Reshaping a minibinder's interface with ribosomal protein bS6

The starting design was a helical, 94-residue minibinder that lay across the strands and neighbouring loops of small ribosomal subunit protein bS6 from Eubacteriales.

Target sequence: MKYELIYIIDTAVEEEERKALIERFNDLIKTNEGAVEKVEEWGKRRLAYPINDKPEGYYVLVNFSAPSSLPKELERILGITEPIMRYLVTRVEEKTSKVKPRSAPAPRAFNRDGEAEAPAAQQPSDEQSAK

Starting binder: HMSPEQRRAFRRRRAKKFRGGRRLVAELKREMKDPGFGHKDFVYYQYSLNIALMDIRLSLRRSKAAGDEELVRDAREVLRLLEEVREELEAHPQ

A model of the two together, with the target as the first chain:
């Protein structure tokens, strides 16, 4: 199946470490029966909607093919990788219609006053509110 | 029940999120007028809008739970603006 990954790296990460980080995720895809078809580094961009008070992020887009089991594992590893601010994997349709993101980005949930929500593995909609 | 300090922090954080949502709306409206607005921009803003909508919807629920009617009104207005510009984005010629 074909997928599109977009992820945002904290701009505090230096260029060398960023390159290594990007290569690690590309290698993760390859070693898990996937193939990286395109890597686009969109570079430092101001965050159109701020994440954790950070004004910028380094955007990377990856088109890849993989078994349907890989996206969840990829998201899990992205979610525990400290410099990764946000990520989203979307299944790519071969038709002209656009595919909505399969999982919404999920900030960490805080039951008191909630500044961020925990990364949702799949469907955080029923959770919503510890309030 | 929040302490007075917690309540001030709660309001401050929500107000900041609402300003962020309003800035996103204004920015996207400007960017869509740029002849260079293309597929990358569409994906970037569609993703940004999804994050903002989720975060502001949560803020609305939390503001209701806190009984803060001013924050509820602000959250509803920001959500309306975000939904409106999302429709504009989806209709934007590429």
């Amino acid at each position: 199946m074909k997928y599109e990954l977009i992820y945002i790296i904290d701009t505090a990460v230096e260029e060398e470490e960023r390159k290594a980080l990007i290569e690690r995720f590309n290698d993760l895809i390859k070693t898990n029966e996937g193939a990286v078809e395109k890597v686009e580094e969109w570079g430092k961009r101001r965050l159109a909607y701020p994440i954790n008070d950070k004004p910028e992020g380094y955007y990377v887009l990856v088109n890849f093919s993989a078994p349907s089991s890989l996206p969840k594992e990829l998201e899990r590893i992205l979610g525990i990788t400290e410099p990764i601010m946000r990520y989203l994997v979307t299944r790519v349709e071969e038709k002209t219609s656009k595919v909505k993101p399969r999982s919404a980005p999920a900030p960490r949930a805080f039951n008191r006053d909630g500044e961020a929500e925990a990364p949702a593995a799949q469907q955080p909609s029923d959770e919503q509110s510890a309030k | 029940h929040m302490s007075p300090e917690q309540r001030r922090a709660f309001r401050r954080r929500r107000a900041k999120k609402f300003r962020g949502g309003r800035r996103l709306v204004a920015e996207l409206k400007r960017e869509m007028k740029d002849p260079g607005f293309g597929h990358k921009d569409f994906v970037y803003y569609q993703y940004s809008l999804n994050i903002a909508l989720m975060d502001i919807r949560l803020s609305l629920r939390r503001s209701k739970a806190a009984g803060d009617e001013e924050l509820v009104r602000d959250a509803r207005e920001v959500l309306r603006l975000l939904e409106e510009v999302r429709e504009e984005l989806e209709a934007h010629p590429q």

All structures here were predicted, and every shift in binding was a model's assessment of them rather than a measurement.

The binder's second helix made most of the contacts. Its Y47 rested on target I6 and L88, its K40 and V43 met target W42, and its Y44 hydrogen-bonded to the target backbone at R46 and A48. Binder I51, A52 and D55 gathered around Y49 in a target loop. From the first helix, K16 and E27 formed salt bridges with target D53 and R46.

Each candidate carried changes to the binder and was compared with the parent sequence, the best design up to that point.

The first candidate, R14Q, replaced a first-helix arginine that had no lasting contact with the target. It ranked about level with the parent sequence and was not kept. Glutamine found no partner either, and the pose shifted, separating binder I51 from target Y49.

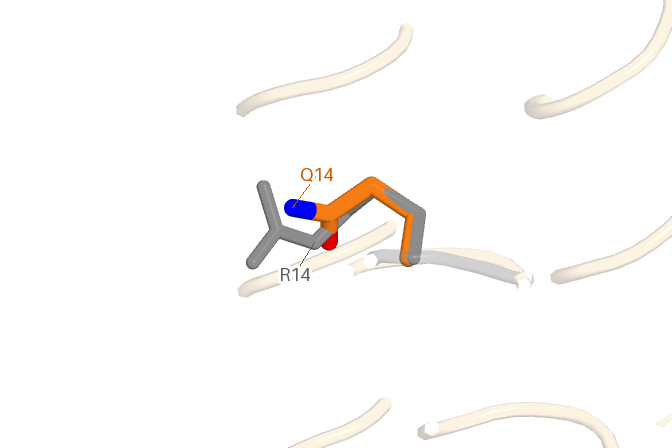
R14Q, with the old side chain gray and the new orange; target residues, blue in other close-ups, are too distant to appear. The close-ups each come from a single predicted structure, whose polar contacts are dashed; the description keeps to bonds found in a majority of the models.

A9L+F42L put leucines in the first and second helices, at positions without steady target contacts. Predicted binding was essentially unchanged, so the parent sequence stayed. Neither leucine engaged the target.

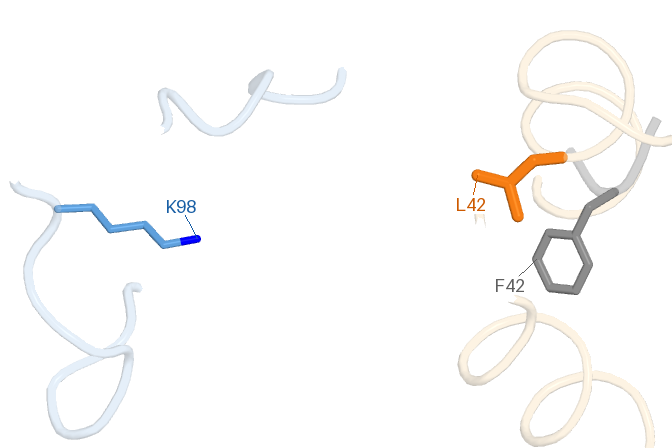
F42L beside target K98.

R13K+F42Q paired a conservative first-helix swap with a polar replacement for binder F42, again where neither old residue held the target. It too scored about even and was set aside. The new residues stayed unengaged, suggesting that the chemistry at position 42 mattered little.

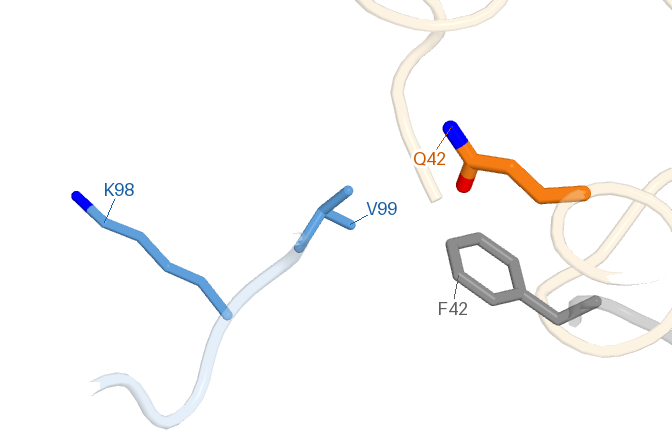
F42Q with target K98 and V99.

N50H+K64E altered two second-helix residues that lacked stable partners on the target. This candidate was a better predicted binder and became the parent sequence. Binder H50 now lay against target L88, while E64 remained free. The ring plausibly covered hydrophobic surface that asparagine could not, although the two changes were not separated.

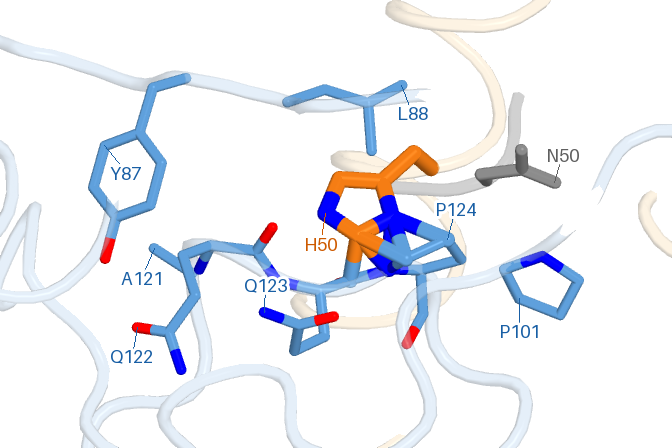
N50H near target Y87, L88 and Q122.

K40W+M54T replaced a lysine lying on target W42 and a methionine touching target Q122. It ranked alongside the parent sequence and was not adopted. Tryptophan kept the W42 contact, threonine lost Q122, and binder I51 reached the target's own I51. Gains and losses may have cancelled.

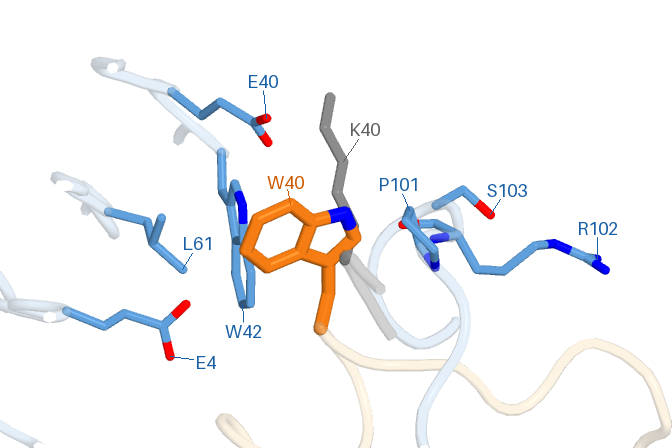
K40W among target E4, E40, W42 and L61.

G21F+L58F introduced phenylalanines where a first-helix glycine grazed target Y49 and a second-helix leucine met target E117. The pair was predicted to impair binding and was dropped. The model could not place this binder reliably, so crowding by either ring was only a guess.

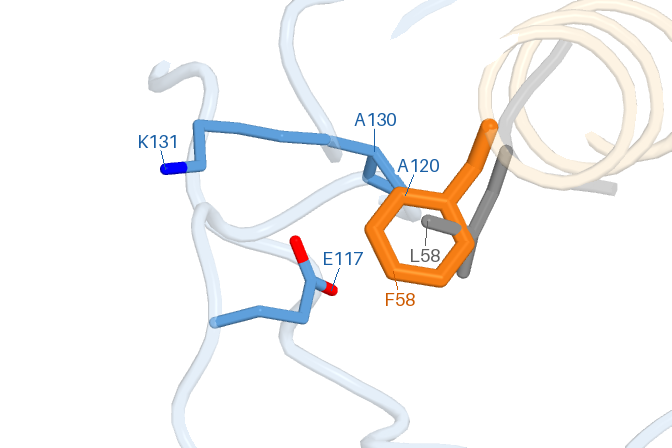
L58F overlaid on the parent pose, with target E117, A120, A130 and K131.

F42L+V43H changed a residue that brushed target V99 and a valine seated against target W42 and L61. It ranked lower, with no dependable pose. Since F42L had been tolerated earlier, suspicion fell on the larger, more polar histidine entering a hydrophobic patch.

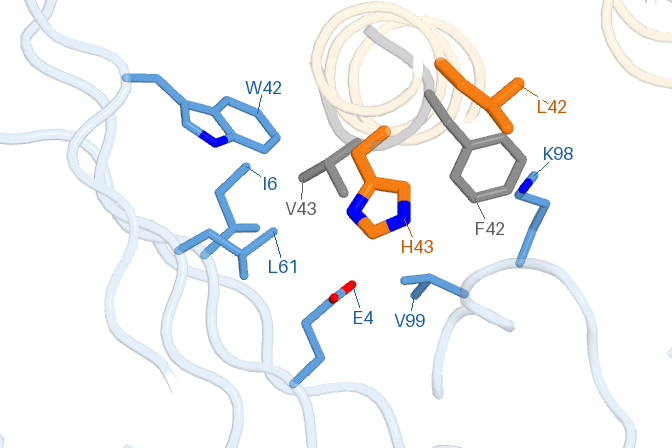
F42L+V43H with target I6, W42, L61 and V99.

K17Y+M54V exchanged a first-helix lysine at the fringe of target Y49 and the methionine on target Q122. This was a poorer predicted binder, and its placement was uncertain. Valine is a weak helix former, but no contacts were available to show which change was responsible.

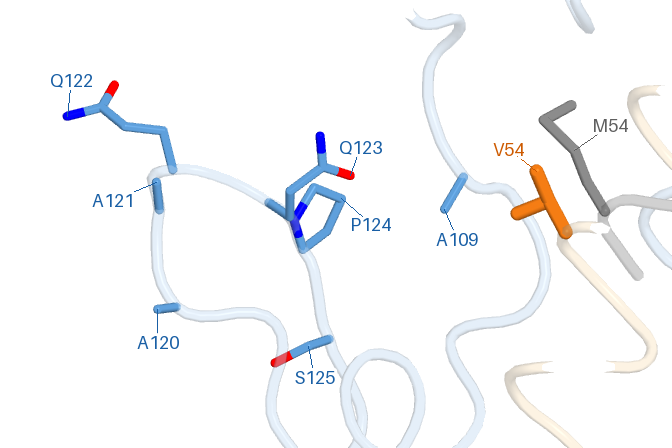
M54V near target A121, Q122 and P124.

A52M+E90M enlarged the alanine against target Y49 and replaced a third-helix glutamate that skimmed target K98 and V99. It scored below the parent sequence. No trustworthy complex emerged, perhaps because methionine needed more room than Y49 allowed, though E90M could also have contributed.

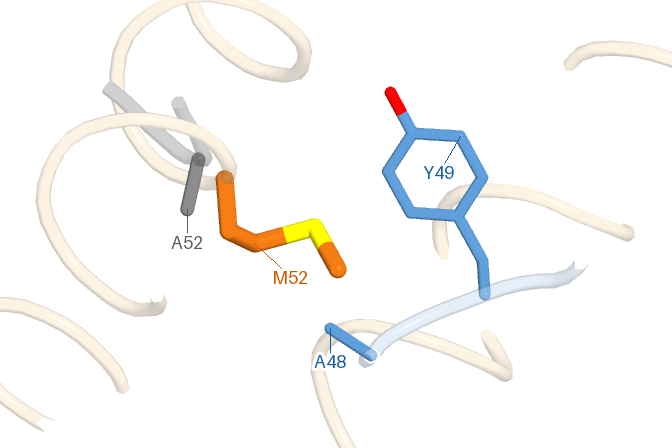
A52M beside target A48 and Y49.

Y47I+S48Y changed neighbours in the second helix: the tyrosine lay on target I6, I8, R86 and L88, and the serine only just reached target A48 and Y49. The candidate ranked lower and was discarded. Yet isoleucine retained those partners and added target Y87, while the new tyrosine met target L47, A48 and Y49 and hydrogen-bonded to target Y59. The broader contacts did not explain the decline.

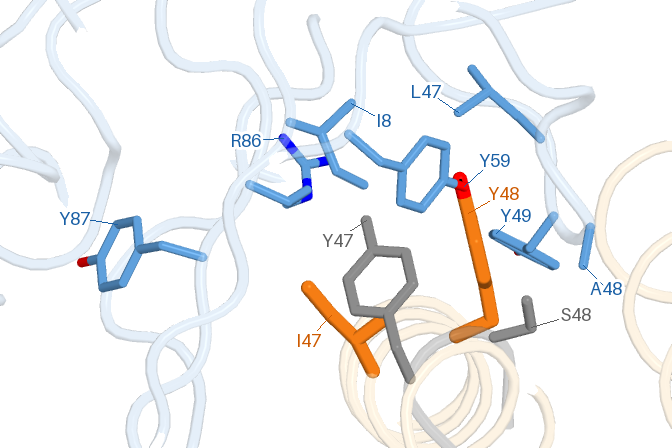
Y47I+S48Y with target I8, Y49, Y59, R86 and Y87.

G20S+Q46R replaced a first-helix glycine in faint contact with target Y49 and a second-helix glutamine at the edge of target L88, T90 and V99. It ranked higher, and both changes were carried forward. Binder S20 settled against Y49, and binder R46 formed a salt bridge with target E4. Either the closer fit or the charge pairing could have helped.

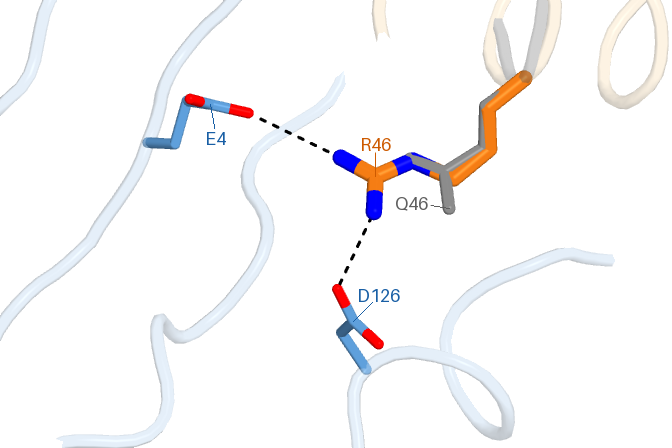
Q46R with target E4 and D126.

S48E+A52V altered the serine bordering target A48 and Y49 and the alanine resting on Y49. It scored far below the parent sequence and could not be positioned with confidence. A charge and a branched side chain may both have been hard to fit so close to this loop.

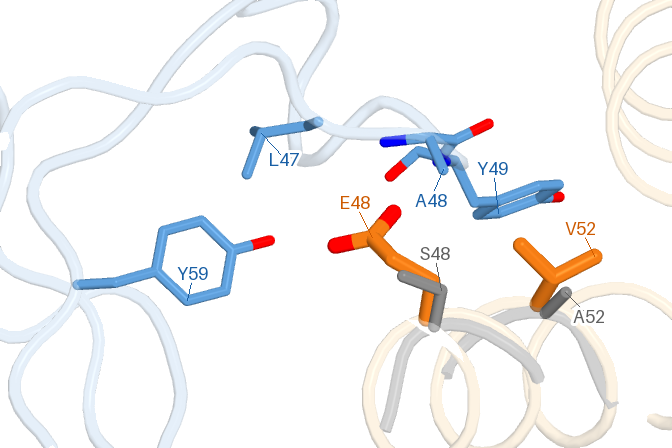
S48E+A52V overlaid on the parent pose, with target L47, A48, Y49 and Y59.

H50F swapped the histidine on target L88 for a nonpolar ring. The ranking hardly moved, and histidine stayed. Phenylalanine also covered L88 and reached target Q122, suggesting that either ring could serve here.

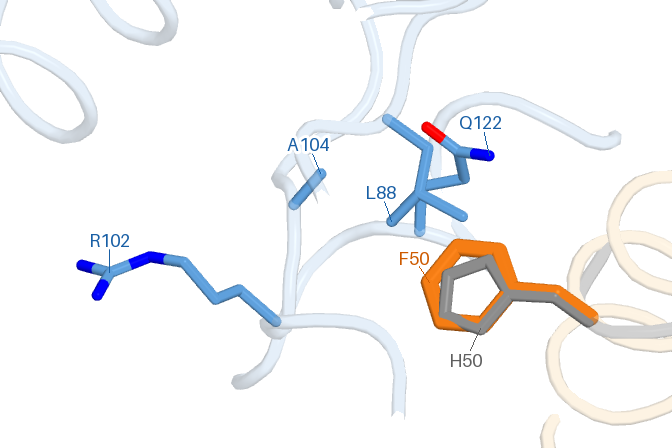
H50F near target L88 and Q122.

L24M+P93N changed a first-helix leucine lightly touching target A48 and Y49 and an unengaged proline near the binder's end. It was inferior by the score. Methionine leaned on A48 and asparagine made no steady contact, leaving no evident cause at the interface.

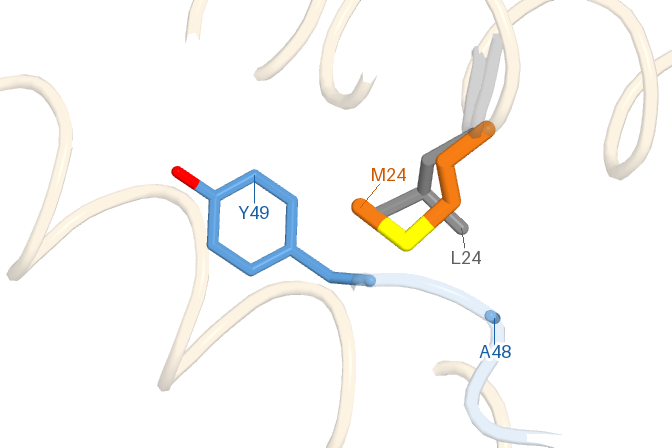
L24M beside target A48 and Y49.

A52T changed only the alanine facing target Y49. It was a far poorer predicted binder, with no reliable pose. This isolated position 52 and agreed with the methionine and valine candidates: the helix probably approached Y49 too closely to accept a larger side chain.

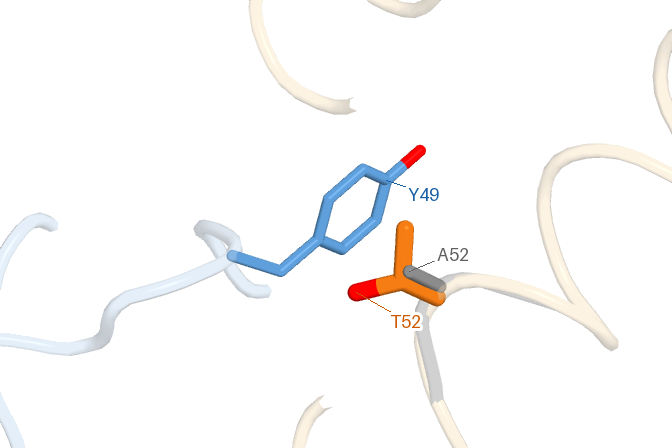
A52T overlaid on the parent pose beside target Y49.

Y47F removed the hydroxyl from the tyrosine that sat on target I6, I8, R86 and L88 and hydrogen-bonded to the backbone of target Y87. It was predicted to improve binding greatly and became the parent sequence. Phenylalanine gave up that bond but kept the packing and extended it to target Y7, Y59 and Y87. As the pose shifted, binder R14 formed a salt bridge with target D126, binder Y44 met target W42, and binder R46 met target T90. Without a polar tip to accommodate, the ring probably seated more snugly on the strands.

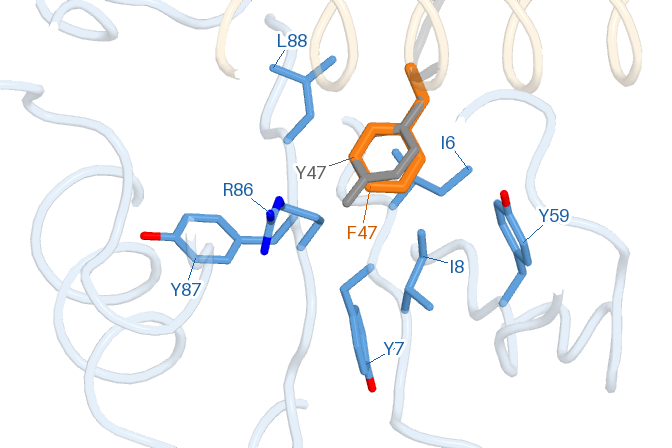
Y47F among target I6, Y7, I8, Y59, R86, Y87 and L88.

R57S shortened a second-helix arginine that had no persistent target partner. It scored on a par with the parent sequence and was not retained. Serine was equally unengaged, consistent with a position outside the interface.

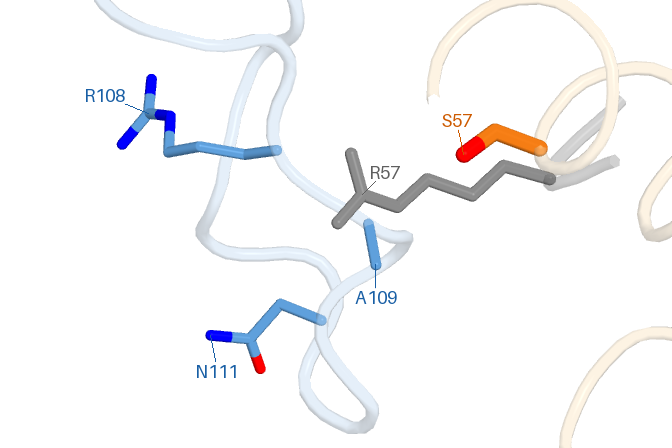
R57S with target R108, A109 and N111.

F47Y+H50N restored two starting residues, replacing the phenylalanine spread over the target's strands and the histidine on target L88. It ranked far lower. Tyrosine covered a smaller patch, asparagine scarcely reached L88, and binder Y44, R46 and L58 lost their respective contacts with target W42, T90 and D126. This supported the inference about the hydroxyl, although the share due to H50N remained unknown.

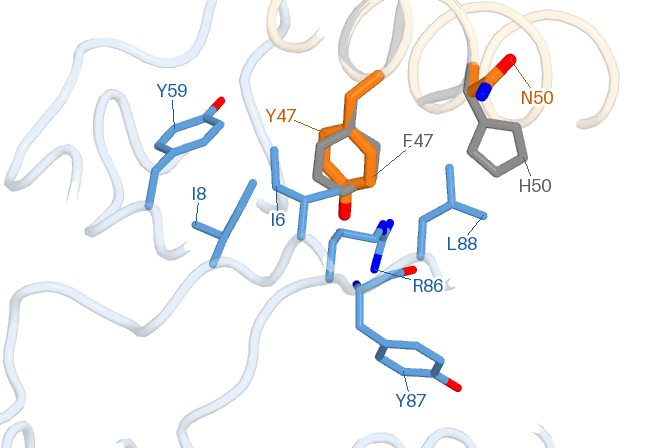
F47Y+H50N with target I6, I8, Y59, R86 and L88.

L24P+I56V replaced the leucine skirting target A48 and Y49 and an isoleucine lying on Y49. It scored below the parent sequence. Proline contacted A48, but valine nearly lost Y49. Binder H39 gained a hydrogen bond to target E4, while binder R14 lost its salt bridge to target D126 and binder R23 approached the like-charged target R46. These shifts, or proline's strain on the helix, might have accounted for the decline.

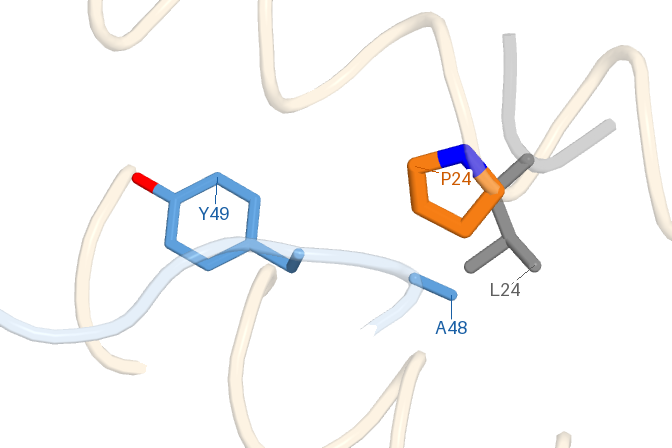
L24P beside target A48 and Y49.

The best design overall carried G20S+Q46R+Y47F+H50 in its interface, the last arising from N50H, along with K64E outside it. It ranked far higher than the start, and its interface was predicted with confidence.

Final binder: HMSPEQRRAFRRRRAKKFRSGRRLVAELKREMKDPGFGHKDFVYYRFSLHIALMDIRLSLRRSEAAGDEELVRDAREVLRLLEEVREELEAHPQ

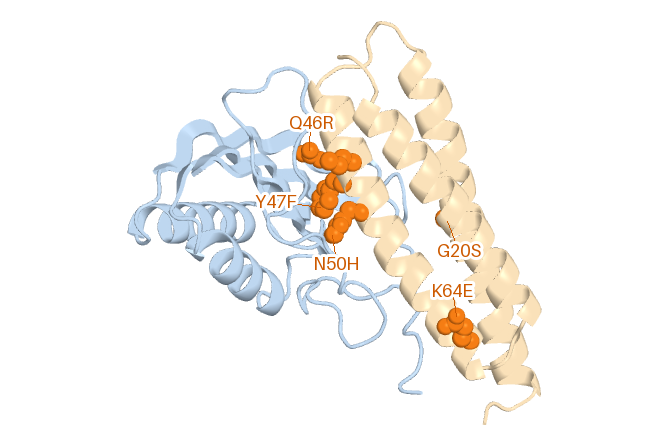
The final complex, with the target pale blue, the binder pale orange and side chains that differ from the start as orange spheres.

The predictions favored a second helix fitted closely to the target's strands. The clearest preference was for phenylalanine over tyrosine at binder position 47, on the patch around target I6, I8 and L88. Beside it, either histidine or phenylalanine at binder position 50 covered L88. Binder V43 supplied nonpolar contact with target W42, and binder Y44, never varied, bonded to the target backbone. Around target Y49, the favored binder residues were a small alanine at 52, serine at 20 and isoleucine at 56, though the last two were tested only in paired changes. Binder R14, K16, E27, R46 and R62 offered complementary charges to target D126, D53, R46, E4 and E127, respectively.

The predictions argued most strongly against enlarging binder A52 or returning the hydroxyl to position 47. On the weaker evidence of paired changes, they also disfavored bulk or charge at 48, histidine at 43, isoleucine at 47 and replacing L24. Additional contacts alone did not ensure better predicted binding.